Biochemist: A phenylalanine on one helix is the landmark of this site. The target is a polymerase beta nucleotidyltransferase domain-containing protein from a Gemmatimonadota bacterium, and the binder is a nanobody, numbered sequentially along its chain.

Target: MILDKDREAITRTAKTYRIKRLVLFGSSADPVREGRDIDLGVEGLPANDFYRFYGDLLFCVSKPVDLVDLSQDSKFTRLIRQEGVPLYDAAQNAG

Starting nanobody: QVQLVETGGGLVQPGGSLRLSCAASGFTFSNSAMGWARQVPGKGLEWVSYIRNSRFIFYQDSVKGRFTISRDNAKSTVYLQMNSLKPEDTAVYYCATNDEDEDDYIPEISWGQGTQVTVSS

Co-folded model of the target and the binder:
Amino acid sequence: MILDKDREAITRTAKTYRIKRLVLFGSSADPVREGRDIDLGVEGLPANDFYRFYGDLLFCVSKPVDLVDLSQDSKFTRLIRQEGVPLYDAAQNAG
Amino acid sequence: QVQLVETGGGLVQPGGSLRLSCAASGFTFSNSAMGWARQVPGKGLEWVSYIRNSRFIFYQDSVKGRFTISRDNAKSTVYLQMNSLKPEDTAVYYCATNDEDEDDYIPEISWGQGTQVTVSS
């Protein structure tokens, strides 16, 4: 799991980038334990904005971030899409 | 006023090394996160490395194992040691920081003027 303040900061930052979806994976998807890192998958982020978004997150969260671009099609990204815990979805949160 | 001054850029051959330095003033350095970003022609700005403290350090995947960020709080200076340099590392490198006293606002990032790193045969 991740801290509520980090969840709020991540959601706020995602809205400024018009991101489609964010999911938690790895230790961040554990409902009980707080992981050492924030493990995040992002969908709908243009490739040129990836490391801009990544750095903006680092300045507003309490822990290191592992950010994975879910637009790539691999066994790893398919697993994250299947097993990840939703954090943000533009269709749900933007209205 | 926040001031950040980068030095240490230059021309180097592939496989070479450079050490960037960023002298900071106008804020409480020891409490502030510091970062390095680079402007790659045609791609915009991307974060390379970030340091808040020994437990909160970031490197983008393309530089892991080759670049090392560090800070010296007594000198108000952040460093980027760049080893095994590749042509794709060619960019203008900027030092950056944020104000840590921001509540619910997105932090305002202050930037240096940049230093050119060119990796070419």

Structural biologist: That landmark is the target's Phe59. All structures and outcomes here come from prediction, with no binding measured.

Biochemist: The first round is Tyr50→Trp + Asn98→Phe. The binder's Tyr50, in CDR2, hydrogen-bonds to the target's Leu58 backbone and lies against Leu58 and Phe59. Asn98, in CDR3, also touches Phe59. Is the pair predicted to harm or help the complex?

Structural biologist: Harm it, so the starting design remains the current lead. No reliable binding arrangement emerges. Two larger side chains may crowd Phe59, but their effects can't be separated.

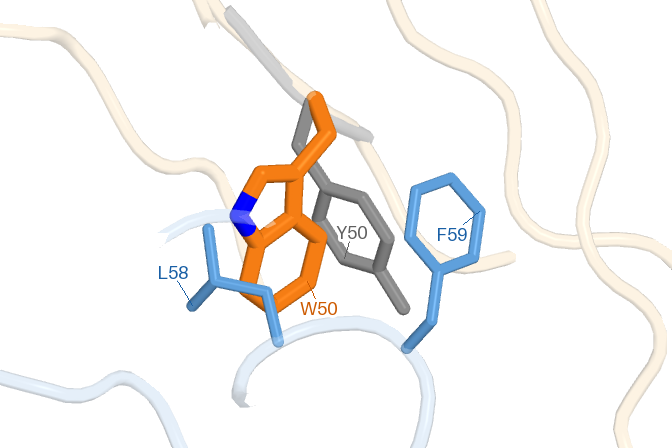
Tyr50→Trp beside target Leu58 and Phe59, with the old side chain gray, the new one orange and target residues blue. In every panel, a dashed line is a polar contact in that particular model; the text follows the consensus of the predictions, so the two can differ.

Biochemist: Suppose we swap in Asn98→Ser alone, at that contact with Phe59. Would that be a predicted upgrade?

Structural biologist: Yes, and it becomes the current lead. Serine still touches Phe59, while the binder's Trp47 gains a hydrogen bond to target Asp56 and its Ile106 meets target Arg12. A smaller side chain may let the surfaces settle together.

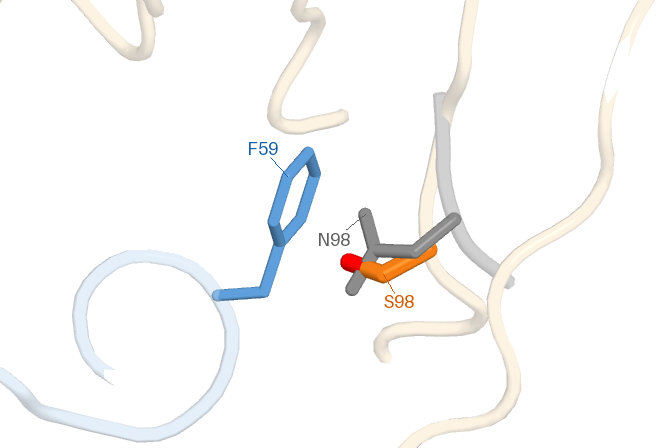
Asn98→Ser beside target Phe59.

Biochemist: The binder's Asp103, in CDR3, has no consistent target contact. Could Asp103→Tyr cost some grip?

Structural biologist: No, the predicted grip stays about as before, and we keep aspartate. Tyrosine finds no lasting partner either, which probably explains the indifference.

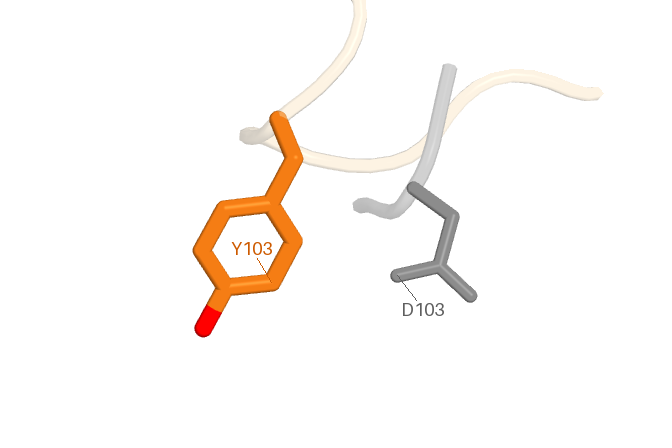
Asp103→Tyr, with no target residue near enough to be drawn.

Biochemist: The binder's Phe58, in CDR2, rests on target Tyr51, Tyr54 and Leu58. How's binding affected by Phe58→Tyr?

Structural biologist: Very negatively in the model, which cannot place the binder with confidence. Only a hydroxyl is added, so I suspect this hydrophobic patch lacks either room or a hydrogen-bond partner for it.

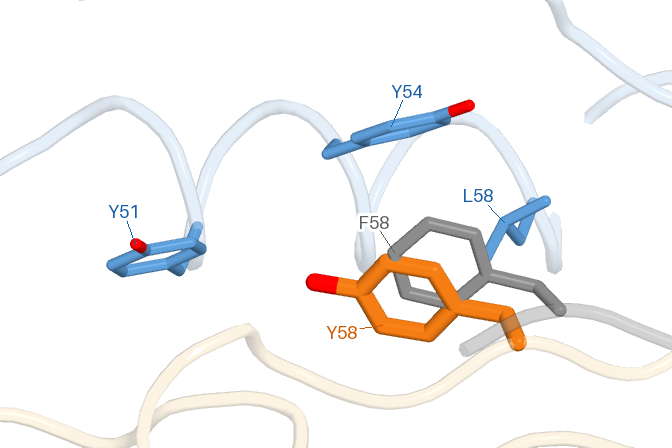
Phe58→Tyr beside target Tyr51, Tyr54 and Leu58.

Biochemist: Is Phe56→Arg harmful or helpful? That CDR2 ring covers the target's Leu58 and its loop residues Lys63 and Pro64.

Structural biologist: Predicted to be very harmful, with no dependable docking. Arginine gives up the nonpolar ring and brings positive charge near Lys63, and either could matter.

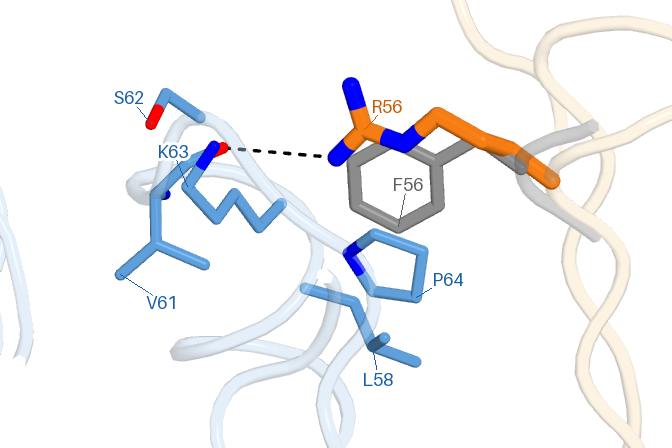
Phe56→Arg beside target Leu58 and the loop from Val61 to Pro64.

Biochemist: Suppose we try Ile109→Thr, where CDR3 presses against target Phe59. An upgrade?

Structural biologist: No, a large predicted downgrade, and the binder's placement becomes uncertain. Threonine keeps the branching but is shorter and polar, so it probably covers the aromatic ring poorly.

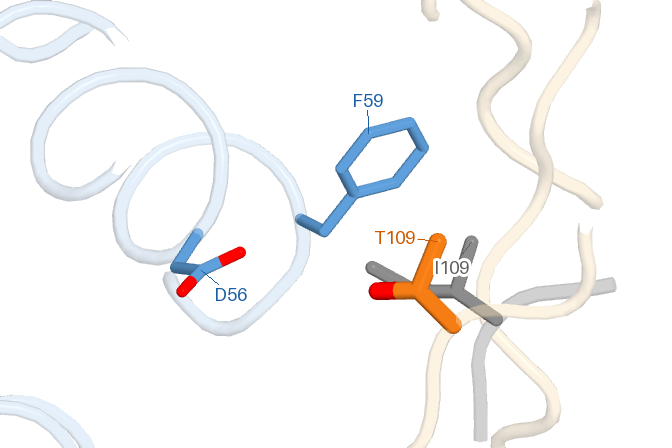
Ile109→Thr beside target Asp56 and Phe59.

Biochemist: The binder's Ala33, in CDR1, touches Phe59, while Asp104, in CDR3, has no regular partner. Could Ala33→Gly + Asp104→Gly loosen the grip?

Structural biologist: No, the predicted grip tightens, and both join the current lead. Gly33 only grazes Phe59, and the Gly104 backbone hydrogen-bonds to target Arg12. Extra room or a more pliable loop could explain it, but neither replacement can be credited alone.

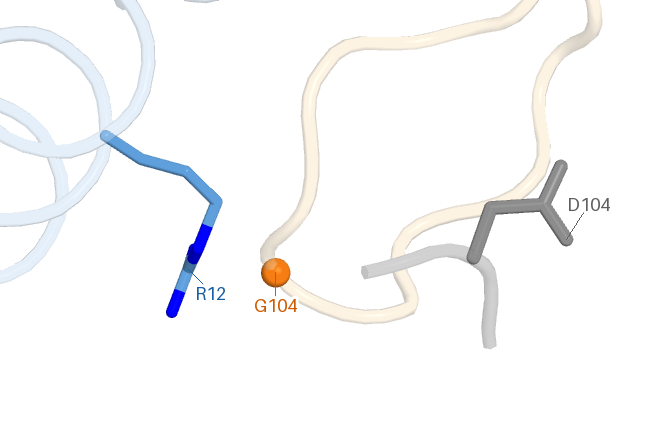
Asp104→Gly beside target Arg12.

Biochemist: How's binding affected by Phe58→Ser + Pro107→Thr? The binder's Phe58 sits on target Tyr51, Tyr54 and Leu58, and its CDR3 Pro107 on Phe59 and Cys60.

Structural biologist: The prediction is strongly negative, with no convincing complex. Both trade a nonpolar ring for a small polar group, and losing proline may also slacken the loop. Either could be responsible.

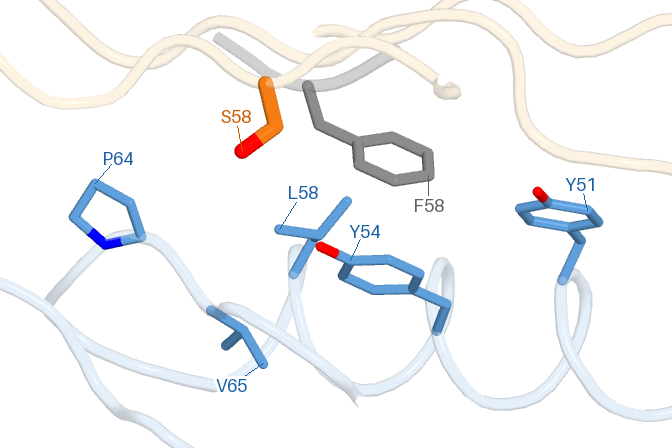
Phe58→Ser amid target Tyr51, Tyr54, Leu58, Pro64 and Val65.

Biochemist: The binder's Ser98 touches Phe59. Is Ser98→Arg harmful or helpful?

Structural biologist: Harmful, by prediction, so serine stays. Arginine keeps that contact and adds a hydrogen bond to the Phe59 backbone, but the bond from binder Trp47 to target Asp56 disappears. That bond arrived with serine, which suggests a small residue here allows a better fit nearby.

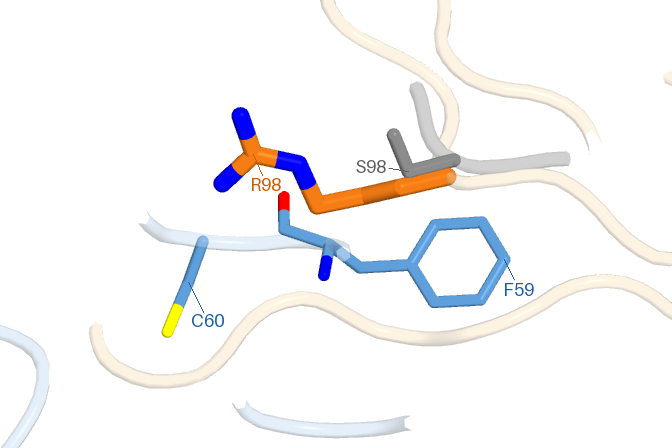
Ser98→Arg beside target Phe59 and Cys60.

Biochemist: Suppose we take Arg55→Ile + Phe56→Tyr in CDR2. Arg55 just brushes target Pro64, and Phe56 covers Leu58, Lys63 and Pro64. Is that an upgrade?

Structural biologist: No, a predicted downgrade. Ile55 makes no lasting contact, and Tyr56 holds Leu58 and Pro64 but loses Lys63. Thinner coverage of the target loop may be the cost, though I can't assign it to one replacement.

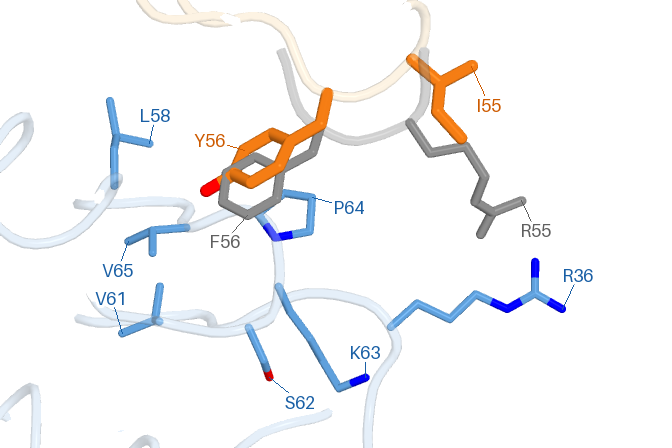
Arg55→Ile + Phe56→Tyr near target Arg36, Leu58 and residues Val61 to Val65.

Biochemist: Could Gly33→Ala + Pro107→Asp cost some grip? The binder's Gly33 skims Phe59, and Pro107 lies against Phe59 and Cys60.

Structural biologist: Yes, the predicted grip loosens greatly. Ala33 regains Phe59, but Asp107 has no steady partner. The binder's Ile106 shifts from target Thr13 to Phe59, and the hydrogen bonds from Trp47 to target Asp56 and from Gly104 to target Arg12 vanish. Earlier leads tolerated Ala33, so I suspect the charge replacing proline, although it isn't tested alone.

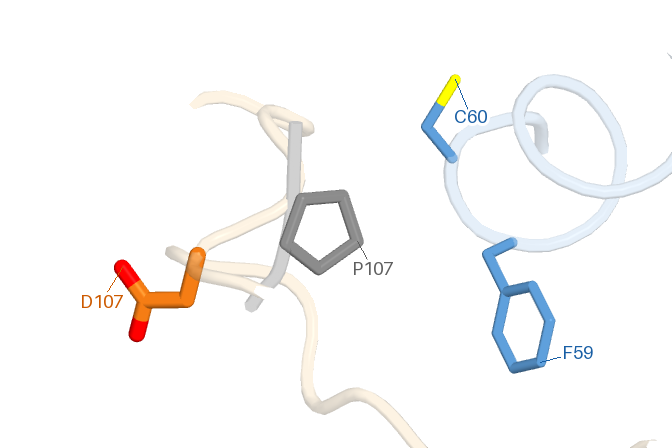
Pro107→Asp beside target Phe59 and Cys60.

Biochemist: In the current lead, the binder's Tyr50 lies against target Leu58 and Phe59. How's binding affected by Tyr50→Arg?

Structural biologist: Very negatively, according to the model, which finds no trustworthy arrangement. A flexible, charged chain is probably a poor substitute for a ring against two hydrophobic side chains.

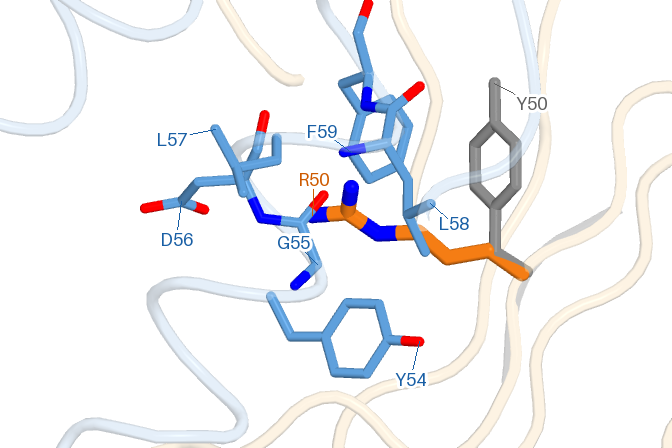
Tyr50→Arg beside the target helix from Tyr54 to Phe59.

Biochemist: The binder's Asp103 still lacks a steady contact. Is Asp103→Tyr harmful or helpful on this lead?

Structural biologist: Helpful in the prediction, and it enters the current lead. Tyrosine now lies across target Phe59, Cys60, Val61 and Ser62. Since its neutral showing, the binder has acquired Gly33 and Gly104, which may let CDR3 bring the ring to the surface. A replacement's value can depend on its background.

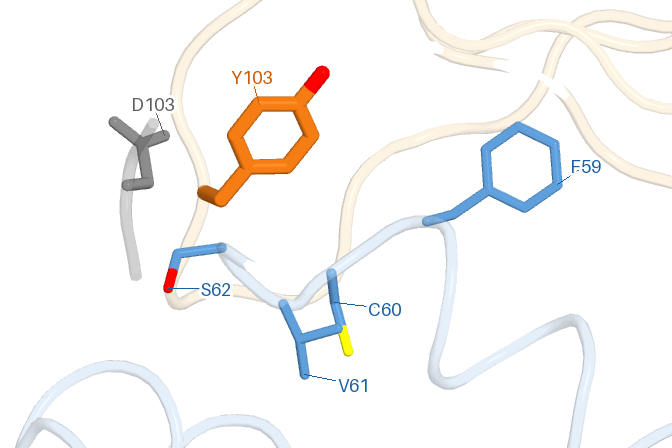
Asp103→Tyr beside target Phe59, Cys60, Val61 and Ser62.

Biochemist: Suppose we swap in Phe58→Ile + Tyr103→Phe. The binder's Phe58 contacts target Tyr51, Tyr54 and Leu58, and Tyr103 spans Phe59 to Ser62. An upgrade?

Structural biologist: No, a steep predicted downgrade, without a credible docking. Branched isoleucine may fit badly where a flat ring sat. The pairing leaves open whether the Tyr103 hydroxyl matters.

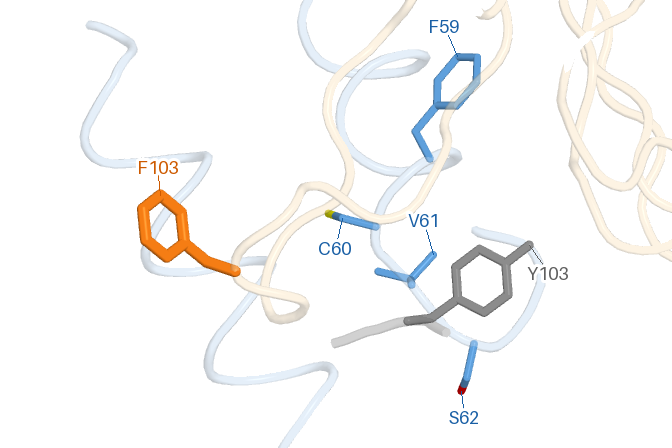
Tyr103→Phe beside target Phe59, Cys60, Val61 and Ser62.

Biochemist: Could Phe58→Ala alone cost grip at that patch of target Tyr51, Tyr54 and Leu58?

Structural biologist: Yes, the predicted grip loosens sharply, and the binder has no well-defined position. A methyl group presumably leaves a gap where the ring touched those side chains.

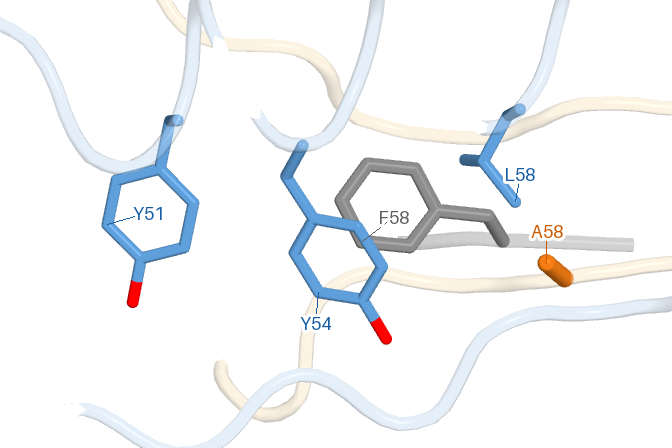
Phe58→Ala beside target Tyr51, Tyr54 and Leu58.

Biochemist: And how's binding affected by Phe58→Leu, against the same target residues?

Structural biologist: Very negatively again in the model, with no reliable placement, so phenylalanine stays. Leucine is hydrophobic and tyrosine aromatic, yet neither substitutes. The patch seems to need both the flat shape and the nonpolar edge.

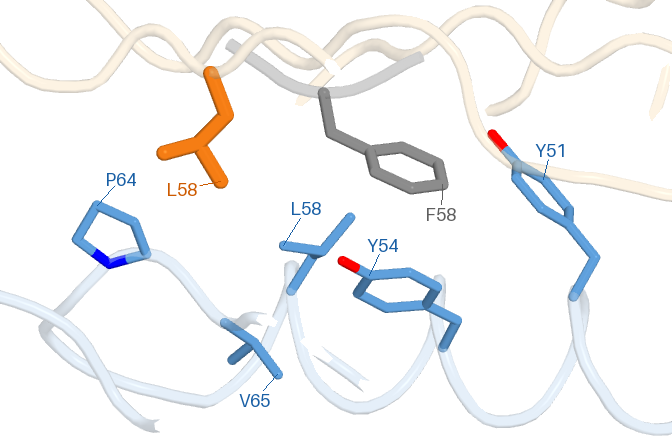
Phe58→Leu amid target Tyr51, Tyr54, Leu58, Pro64 and Val65.

Biochemist: Is Ile109→Leu harmful or helpful, at the binder's contact with Phe59?

Structural biologist: Predicted to be helpful, and it joins the current lead. Leucine touches the same residue, so the contacts don't explain the gain. Unlike threonine it preserves nonpolar bulk, and its branching may suit the ring better than isoleucine's.

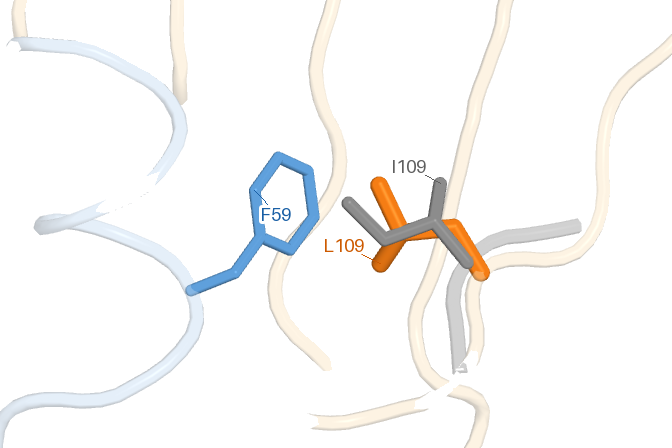
Ile109→Leu beside target Phe59.

Biochemist: Suppose we make Phe56→Gly + Tyr103→Arg. The binder's Phe56 covers target Leu58, Lys63 and Pro64, and Tyr103 now covers Phe59, Cys60 and Val61. Would that be an upgrade?

Structural biologist: No, a major predicted downgrade, and the complex becomes uncertain. Both aromatic contacts around the end of the target helix go at once, so lost packing is plausible, but I can't divide the blame.

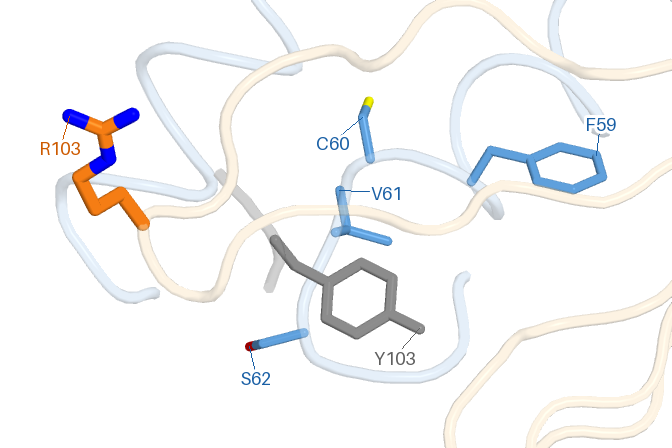
Tyr103→Arg beside target Phe59, Cys60, Val61 and Ser62.

Biochemist: Could Gly35→Ser + Tyr103→Ala cost some grip? The binder's Gly35, in CDR1, only grazes Phe59, while Tyr103 rests on target Phe59, Cys60 and Val61.

Structural biologist: Yes, a great deal in the prediction, which gives no secure docking. Alanine removes the ring, and serine may crowd Phe59. Earlier leads docked without Tyr103, so the serine could well contribute.

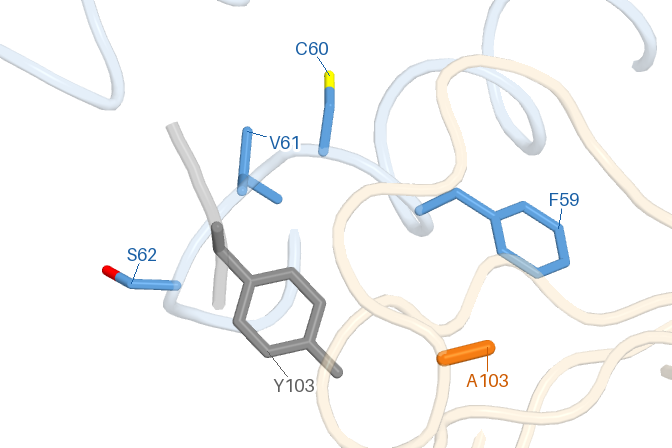
Tyr103→Ala beside target Phe59, Cys60, Val61 and Ser62.

Biochemist: Which design comes out best overall?

Structural biologist: The one carrying Ala33→Gly + Asn98→Ser + Asp103→Tyr + Asp104→Gly + Ile109→Leu. It is predicted to be far better than the start, with a confidently modelled interface.

Final nanobody: QVQLVETGGGLVQPGGSLRLSCAASGFTFSNSGMGWARQVPGKGLEWVSYIRNSRFIFYQDSVKGRFTISRDNAKSTVYLQMNSLKPEDTAVYYCATSDEDEYGYIPELSWGQGTQVTVSS

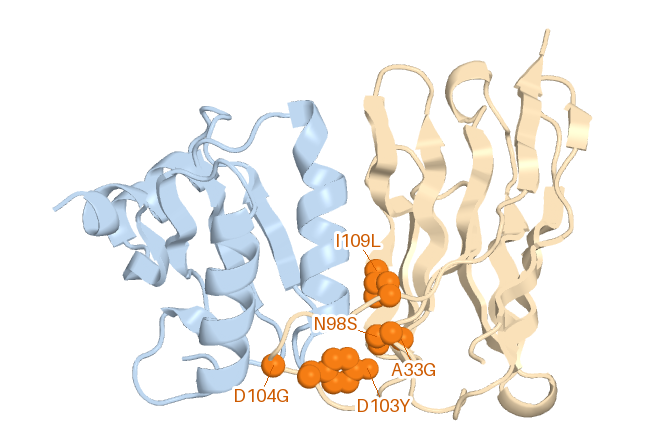
The final complex, with the target pale blue, the binder pale orange and side chains that differ from the start as orange spheres.

Biochemist: So what does this target want from a binder?

Structural biologist: The predictions favor a close, largely nonpolar enclosure of target Phe59, formed by the binder's Trp47, Tyr50, Tyr103, Pro107 and Leu109. They favor a small residue at binder position 98 and leucine at 109. Glycines at 33 and 104 are favored as a pair, and Tyr103 helps only in the background containing them. In the final model, Gly104 makes a backbone hydrogen bond with target Cys60, and Ile106 rests on target Arg12.

Alongside, they favor phenylalanine at binder position 58, against target Tyr51, Tyr54 and Leu58, and at 56, against Leu58, Lys63 and Pro64. The binder's Tyr50 and Arg52 hydrogen-bond to the target backbone at Leu58, with Arg52 also reaching Val61. Framework residues Trp47, Gln60 and Asp61 hold target Tyr51, and Trp47 also bonds to Asp56, though these three and the binder's Arg52 are never varied.

The predictions argue against every replacement tried for the binder's Phe58, against arginine at 50, 56 or 98, and against threonine at 109. Replacing Pro107 also looks risky, although that evidence comes only from paired replacements.